# Substitutions in a minibinder against a DUF1684 domain-containing protein

The target is a DUF1684 domain-containing protein from an Acidobacteriota bacterium: MDLFLAEGTDSPVPLDRRSWMLPVRYYEPDLAYRVPAYLSVADDQPVFEVPTSTGERRPMQRVGTLEFTLHGESHSLAALVDLTARDELRLFIPFRDETSGEETYAAGRYLDLDRTPTGIYNLDFNRAYHPTCYYDESFDCPFPPPENRLPTPIRAGEKLPPVEEQRFPVGGLPAAAADPDADGG

The starting minibinder has 69 residues: QSKSVSQRMMEIMLEYFGEEAKDPIYDFFEEAKGEITEEALAQFLKDNNLEEDSDFMLEAFRLLKRKNQ

Modelled complex:
Amino acid sequence: MDLFLAEGTDSPVPLDRRSWMLPVRYYEPDLAYRVPAYLSVADDQPVFEVPTSTGERRPMQRVGTLEFTLHGESHSLAALVDLTARDELRLFIPFRDETSGEETYAAGRYLDLDRTPTGIYNLDFNRAYHPTCYYDESFDCPFPPPENRLPTPIRAGEKLPPVEEQRFPVGGLPAAAADPDADGG
Amino acid sequence: QSKSVSQRMMEIMLEYFGEEAKDPIYDFFEEAKGEITEEALAQFLKDNNLEEDSDFMLEAFRLLKRKNQ
């Protein structure tokens, strides 16, 4: 991932940002943030539209709920399928947590999981990554649904550069996310 | 046709650890004859230099037991 972001003509990172937004910053890897999760597949897997960073809406199918324990506390995340993506077999796990808007991108982070035959998933928050719209606002990125806001800081995975290294403020909410009446609370 | 907790745990371990741990995993579950304990699993992981994954595997086993009730 870092090589794709740093080099090549297909890099999604704008050239004027590469000198200070790269290398990608991560929390120190922490095995406590690698947990097994059980996917409770829902019988009723509704399609709903998720708002995006450019003001569009994107159809998502809610497949079920990943259930896991982190630091002795039970949590859950809705597992989605992005119906506009080519690989509809992968689970898409957009989430926010107590670091969002502070140490990490305010619009949240993503995890992707390949389906397993066992129904147990390796939920490794050390692999959490910022949506591409964090790097380049022209990219259209879905916002995490309100149910995917964890009430604990997830200090693993990608994080913002230190403030003193930022040439301009980054990691704030896109304008399209500012709807206090959205079905989040 | 439901699988036992032991069968499902073996499948998880085979998928997670891959081919190089395949034979010790098969031997462990065959000796247990379909019934394993957290202690036995922890000892197996230690004996096979897989201690880094102990918390993950023990929690996976606990999840399976809870969901099998």
């Amino acid at each position: 991932m870092d090589l794709f972001l740093a080099e090549g003509t297909d890099s999604p990172v704008p050239l004027d940002r590469r000198s200070w937004m790269l290398p990608v910053r991560y929390y120190e890897p922490d095995l406590a943030y690698r947990v097994p999760a059980y996917l409770s597949v829902a019988d009723d897997q509704p399609v709903f539209e998720v708002p995006t960073s450019t003001g569009e809406r994107r159809p998502m199918q809610r497949v079920g709920t990943l259930e896991f324990t982190l630091h002795g506390e039970s949590h859950s995340l809705a597992a989605l399928v992005d119906l506009t993506a080519r690989d509809e077999l992968r689970l898409f796990i957009p989430f926010r947590d107590e670091t969002s808007g502070e140490e990490t991108y305010a619009a949240g982070r993503y995890l992707d999981l390949d389906r397993t035959p066992t129904g147990i998933y390796n939920l490794d928050f050390n692999r959490a990554y910022h949506p591409t719209c964090y790097y380049d606002e022209s990219f259209d990125c879905p916002f995490p649904p309100p149910e995917n806001r964890l009430p604990t800081p997830i200090r693993a995975g990608e994080k913002l550069p230190p403030v003193e290294e930022q040439r301009f403020p980054v990691g704030g909410l896109p304008a399209a996310a500012a709807d206090p009446d959205a079905d989040g609370g | 046709q439901s699988k036992s907790v032991s069968q499902r745990m073996m499948e998880i371990m085979l998928e997670y650890f891959g081919e190089e741990a395949k034979d010790p995993i098969y031997d462990f579950f065959e000796e247990a004859k379909g019934e394993i304990t957290e202690e036995a699993l922890a000892q197996f992981l230690k004996d096979n230099n897989l201690e880094e994954d102990s918390d993950f595997m023990l929690e996976a086993f606990r999840l399976l037991k809870r969901k099998n009730q």

The target site combines strand residues, including Arg34, Val35, Pro36, Tyr38, Glu67, Ile120 and Asn122, with the loop residues Leu31, Thr116 and Thr118. The binder faces it with helix 1, helix 4 and a loop.

Every structure and binding outcome here is a prediction, with no measured affinity behind it. Each mutant is compared with the baseline, the best design up to that point. Substitutions always refer to the binder.

## p.Lys67Arg

Problem: Binder Lys67, in helix 4, packs against target Tyr38 and forms a salt bridge with target Glu67. Can arginine do the same job?

Solution: Predicted affinity falls, and the mutant cannot be placed reliably on the target. Since the charge is conserved, the size or shape of arginine's tip may be responsible.

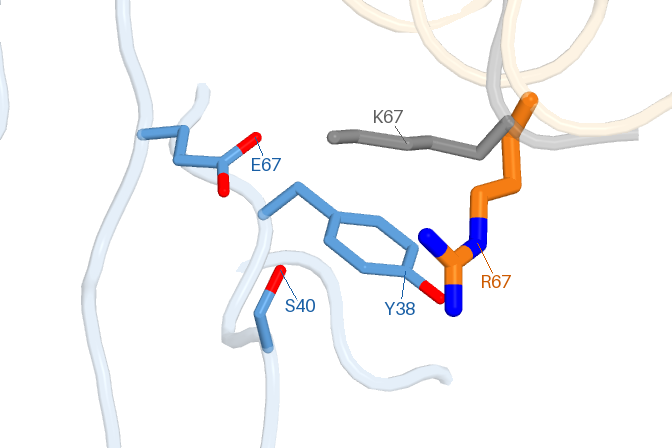
Overlay of p.Lys67Arg on the earlier pose near target Tyr38, Ser40 and Glu67, with the old side chain gray, the new one orange and target residues blue. Only one of the repeated predictions is pictured each time, with dashes for its possible hydrogen bonds; the text goes by what most predictions agree on, which may be fewer bonds.

## p.Phe56Tyr

Problem: Binder Phe56, in helix 4, rests against target Arg34, Val35, Pro36 and Asn122. What does adding a hydroxyl do?

Solution: The mutant is a far poorer predicted binder, with an uncertain pose. The site may lack room or a hydrogen-bond partner for the hydroxyl.

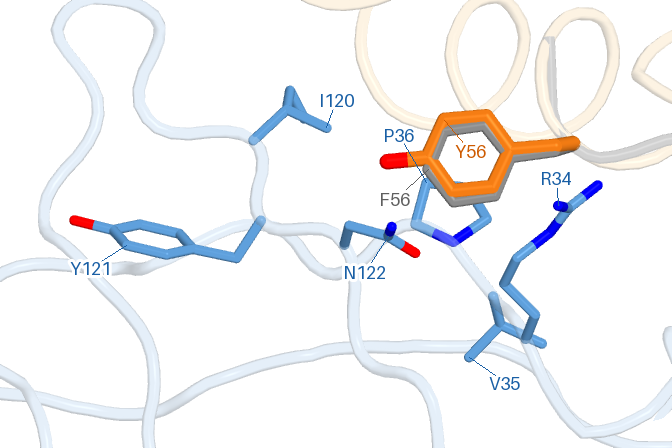
The p.Phe56Tyr substitution near target Arg34, Val35, Pro36 and Asn122.

## p.Glu15Gln

Problem: Binder Glu15, in helix 1, leans on target Thr116. Does its charge matter?

Solution: Predicted affinity holds about level, and the baseline stays. Gln15 only grazes Thr116, suggesting that neither the charge nor this contact contributes much.

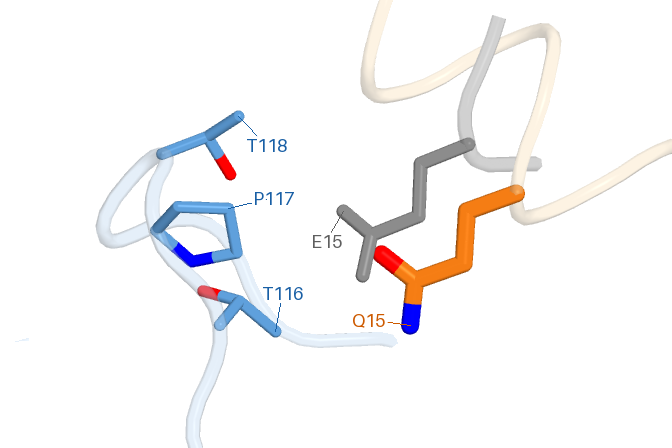
The p.Glu15Gln substitution beside target Thr116, Pro117 and Thr118.

## p.Glu52Trp

Problem: Glu52, in the binder's loop, touches target Leu31. How does a large aromatic side chain fare here?

Solution: This is a poorer predicted binder, and no dependable pose emerges. Tryptophan could in principle pack against leucine, but may be too bulky for this loop.

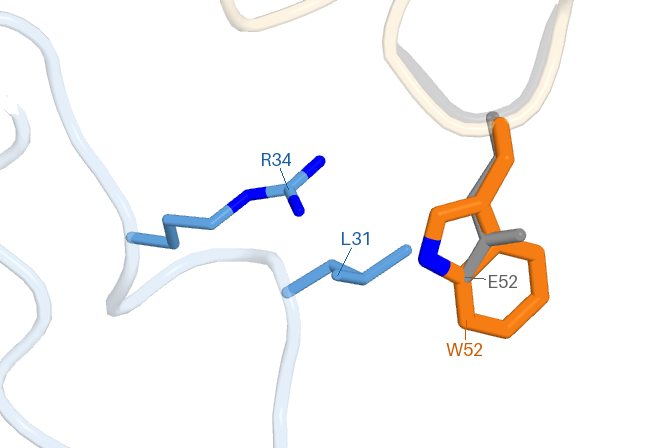
The p.Glu52Trp substitution near target Leu31 and Arg34.

## p.Lys67Gln

Problem: Binder Lys67 still meets target Tyr38 and Glu67. What happens with neutral glutamine?

Solution: Predicted affinity falls, leaving the placement unclear. Glutamine cannot form the salt bridge, a plausible cost, although the arginine mutant suggests that charge alone is insufficient.

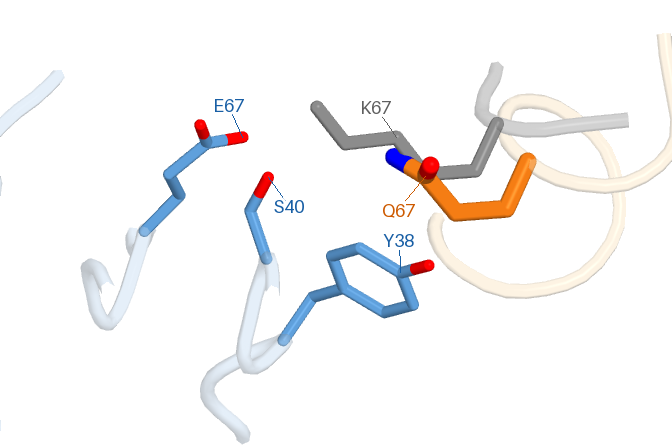
The p.Lys67Gln substitution near target Tyr38, Ser40 and Glu67.

## p.Leu63Ile

Problem: Binder Leu63, in helix 4, contacts target Pro36 and Ala37. Does moving the side chain's branch point make a difference?

Solution: Predicted affinity rises, and this mutant becomes the baseline. Ile63 keeps Pro36 and exchanges Ala37 for target Tyr38 and Ile120. Branching nearer the backbone seems to fit this hydrophobic patch more closely.

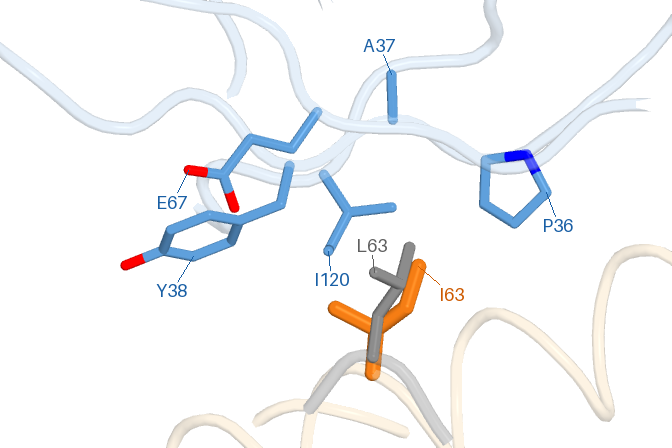
The p.Leu63Ile substitution among target Pro36, Ala37, Tyr38 and Ile120.

## p.Asp53Met, p.Glu59Lys and p.Ile63Glu

Problem: Binder Asp53, in the loop, forms a salt bridge with target Arg34. In helix 4, Glu59 touches target Pro36, while Ile63 meets Pro36, Tyr38 and Ile120. What follows from changing all three?

Solution: Predicted affinity falls steeply, and the pose is unresolved. Putting a charge against the hydrophobic patch at position 63 is a likely cause, but the three effects cannot be separated.

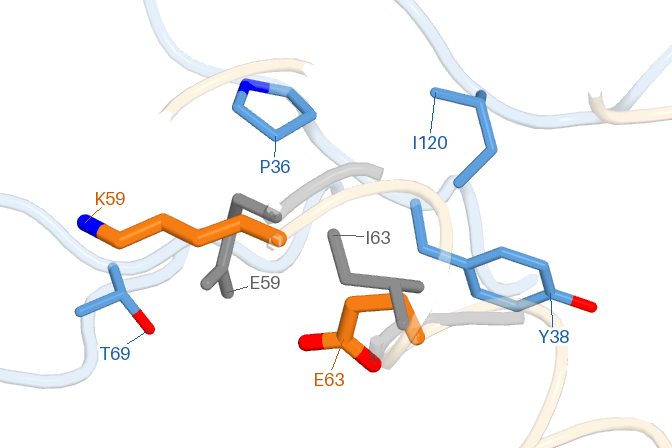
The p.Ile63Glu and p.Glu59Lys substitutions near target Pro36, Tyr38, Thr69 and Ile120.

## p.Tyr16Glu

Problem: Binder Tyr16, in helix 1, hydrogen-bonds to target Arg34 and lies against target Asn122. How does an acidic side chain compare?

Solution: The mutant is a better predicted binder and is carried forward. Glu16 forms a salt bridge with Arg34, and binder Arg8 gains a packing contact with target Thr118. Pairing opposite charges probably outweighs the loss of the ring.

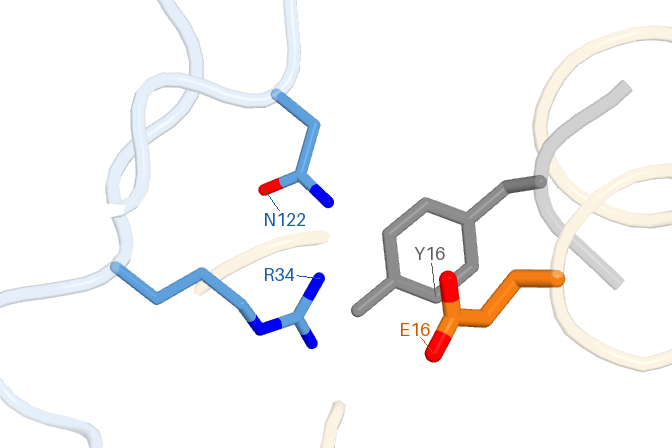
The p.Tyr16Glu substitution beside target Arg34 and Asn122.

## p.Lys67Arg

Problem: In the baseline carrying Glu16 and Ile63, binder Lys67 contacts target Tyr38 and pairs with target Glu67. How does arginine behave in this setting?

Solution: Predicted affinity falls again, so lysine stays. This time Arg67 is modelled making both the packing contact and the salt bridge, so the contacts do not explain the loss.

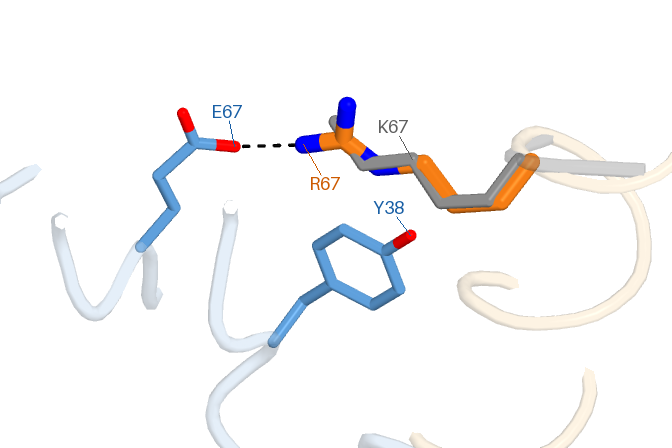
The p.Lys67Arg substitution beside target Tyr38 and Glu67.

## p.Phe56Leu

Problem: The ring of binder Phe56 covers target Arg34, Val35, Pro36 and Asn122. Can leucine serve in its place?

Solution: A large fall in predicted affinity comes with an unreliable pose. Taken with the tyrosine mutant, this suggests a site that needs a flat, nonpolar ring of closely matched size.

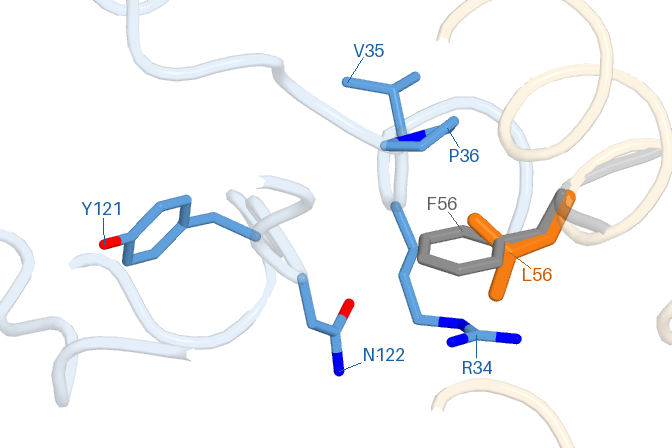
Overlay of p.Phe56Leu on the earlier pose near target Arg34, Val35, Pro36 and Asn122.

## p.Ile12Glu, p.Glu52Val and p.Glu59Leu

Problem: Binder Ile12, in helix 1, packs against target Thr118 and Ile120. Binder Glu52 and Glu59 touch target Leu31 and Pro36, respectively. What if the first becomes acidic and the other two hydrophobic?

Solution: The result is a much poorer predicted binder that settles into no trustworthy pose. A carboxylate against Ile120 could be costly, though none of these substitutions is tested alone.

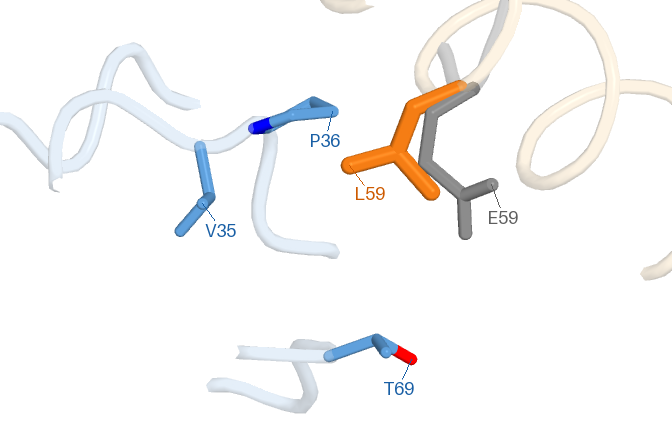
Overlay of p.Glu59Leu on the earlier pose near target Val35, Pro36 and Thr69.

## p.Ile12Val, p.Glu51Asp and p.Asn68Phe

Problem: Binder Ile12 contacts target Thr118 and Ile120, whereas Glu51 in the loop and Asn68 in helix 4 have no lasting target contact. What comes of shortening the first two and making the third aromatic?

Solution: Predicted affinity rises, and all three substitutions enter the baseline. Val12 keeps both partners, Asp51 stays clear of the target, and Phe68 packs against target Tyr38. Binder Glu15 regains contact with target Thr116, while Arg8 loses its packing on Thr118. The new aromatic contact may help, but the credit belongs to the set.

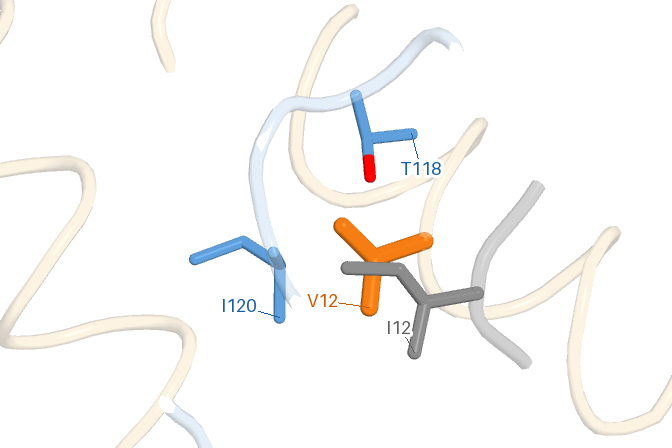
The p.Ile12Val substitution beside target Thr118 and Ile120.

## p.Lys3Phe

Problem: Lys3, in a loop near the binder's N-terminus, makes no persistent target contact. What does an aromatic ring do here?

Solution: Predicted affinity is essentially unchanged, and the baseline stands. Phe3 also finds no partner, which probably explains the result. Elsewhere, binder Arg8 hydrogen-bonds to the backbone of target Thr118, and Glu15 leaves Thr116.

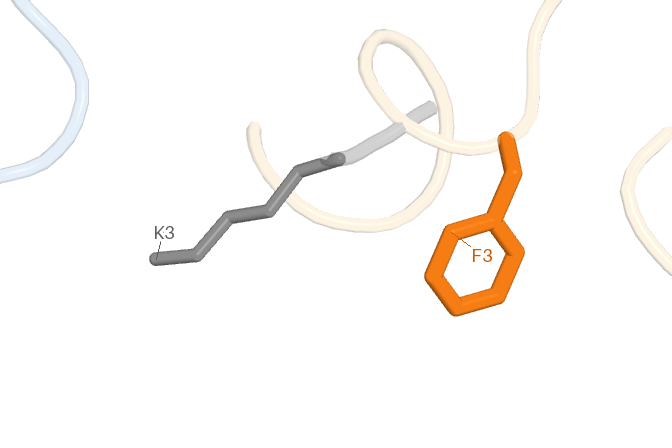
The p.Lys3Phe substitution, with the old binder overlaid on the new pose and no target residue near enough to draw.

## p.Val12Ala

Problem: Binder Val12 sits against target Thr118 and Ile120. What is the effect of trimming it to a methyl group?

Solution: Alanine makes a poorer predicted binder. It merely brushes Thr118 and loses Ile120, so it appears too short to fill the space that valine and isoleucine occupy.

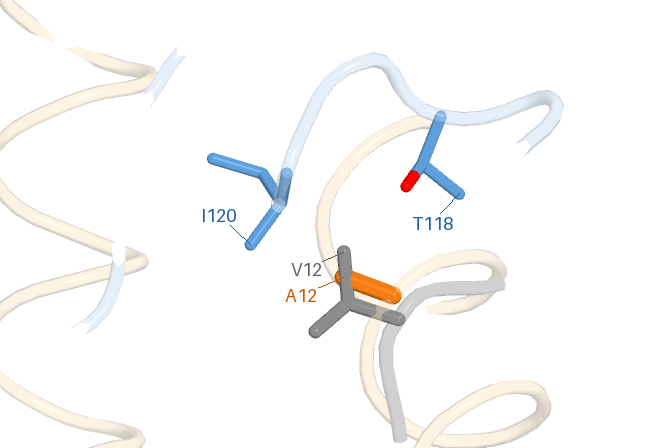
The p.Val12Ala substitution beside target Thr118 and Ile120.

## p.Asp53Ser

Problem: Binder Asp53 forms a salt bridge with target Arg34. How does a small, neutral side chain compare?

Solution: Predicted affinity hardly moves, and the baseline keeps aspartate. Ser53 has only faint contact with Arg34. This salt bridge seems dispensable, perhaps because binder Glu16 already pairs with the same arginine.

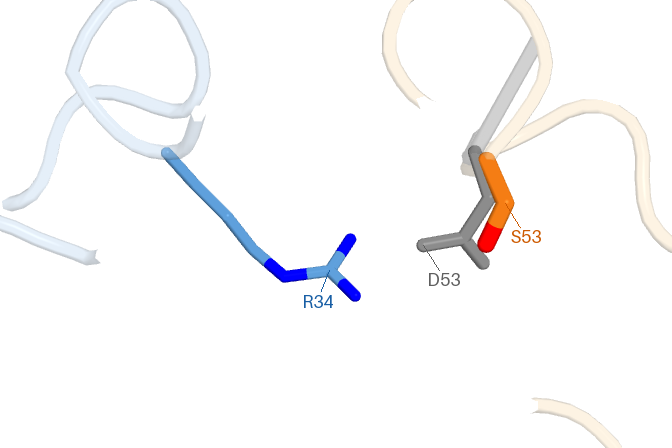
The p.Asp53Ser substitution beside target Arg34.

## p.Ala32Gln, p.Glu52Asp and p.Lys67His

Problem: Binder Ala32, in helix 2, has no regular target contact. Binder Glu52 touches target Leu31, and Lys67 meets target Tyr38 and Glu67. How do these substitutions work together?

Solution: Predicted affinity falls sharply. Gln32 remains off the interface and Asp52 keeps Leu31. His67 retains Tyr38 but loses the salt bridge, and binder Glu15 loses target Thr116. The missing bridge is a reasonable suspect, consistent with the glutamine mutant, but its share is not isolated.

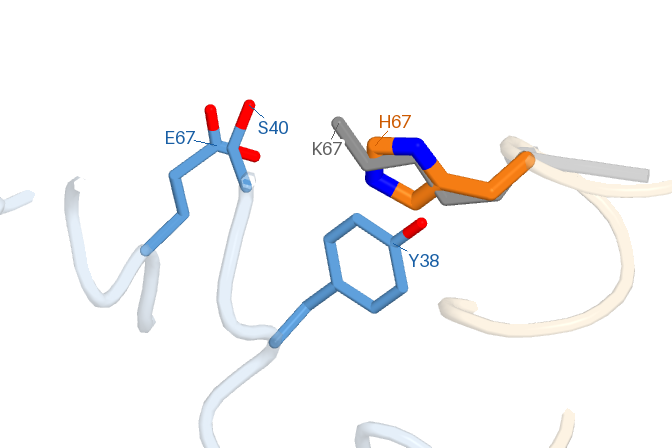
The p.Lys67His substitution near target Tyr38, Ser40 and Glu67.

## p.Glu16Leu

Problem: Binder Glu16 pairs with target Arg34. What does a hydrophobic side chain of similar size offer?

Solution: The mutant is a poorer predicted binder and is set aside. Leu16 only skims target Arg34 and Asn122. As in the comparison with tyrosine, the negative charge appears to be what makes glutamate useful.

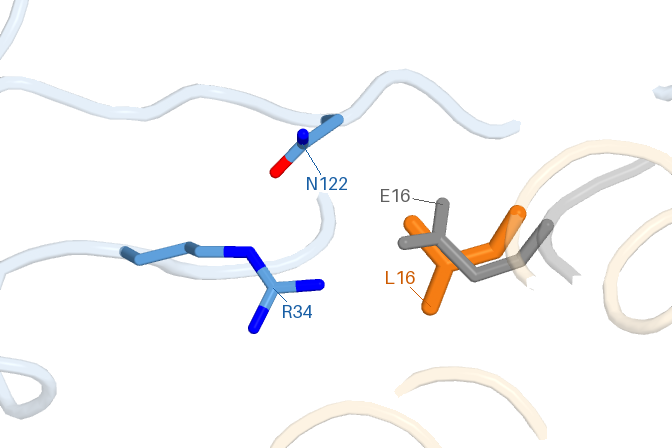
The p.Glu16Leu substitution beside target Arg34 and Asn122.

## The resulting design

The best design carries p.Ile12Val, p.Tyr16Glu, p.Glu51Asp, p.Leu63Ile and p.Asn68Phe. It is a far better predicted binder than the starting design, and its interface is modelled with confidence.

Its sequence is: QSKSVSQRMMEVMLEEFGEEAKDPIYDFFEEAKGEITEEALAQFLKDNNLDEDSDFMLEAFRILKRKFQ

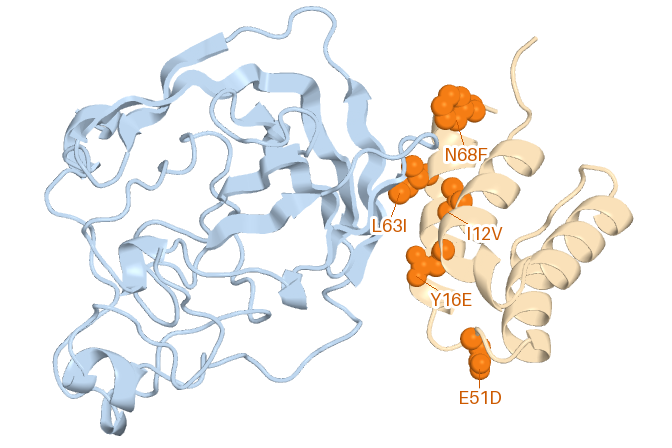
The final complex, with the target pale blue, the binder pale orange and side chains that differ from the start as orange spheres.

## What this target wants

The predictions favor a closely fitted hydrophobic center. Binder position 56 prefers phenylalanine over target Arg34, Val35, Pro36 and Asn122, while position 63 prefers isoleucine against Pro36, Tyr38 and Ile120. Position 12 suits a branched hydrophobic side chain, valine or isoleucine, that reaches Thr118 and Ile120. Binder Phe68 adds packing on Tyr38, although its individual benefit is untested.

Around this center, the predictions favor glutamate at binder position 16 for target Arg34, and lysine at binder position 67 for target Glu67. Binder positions 3, 15 and 53 tolerate the single substitutions tried.

The predictions argue against tyrosine or leucine at 56, alanine at 12, leucine at 16, tryptophan at 52, and arginine or glutamine at 67. Histidine at 67 and acidic side chains at 12 or 63 also look risky, though that evidence comes only from combined substitutions.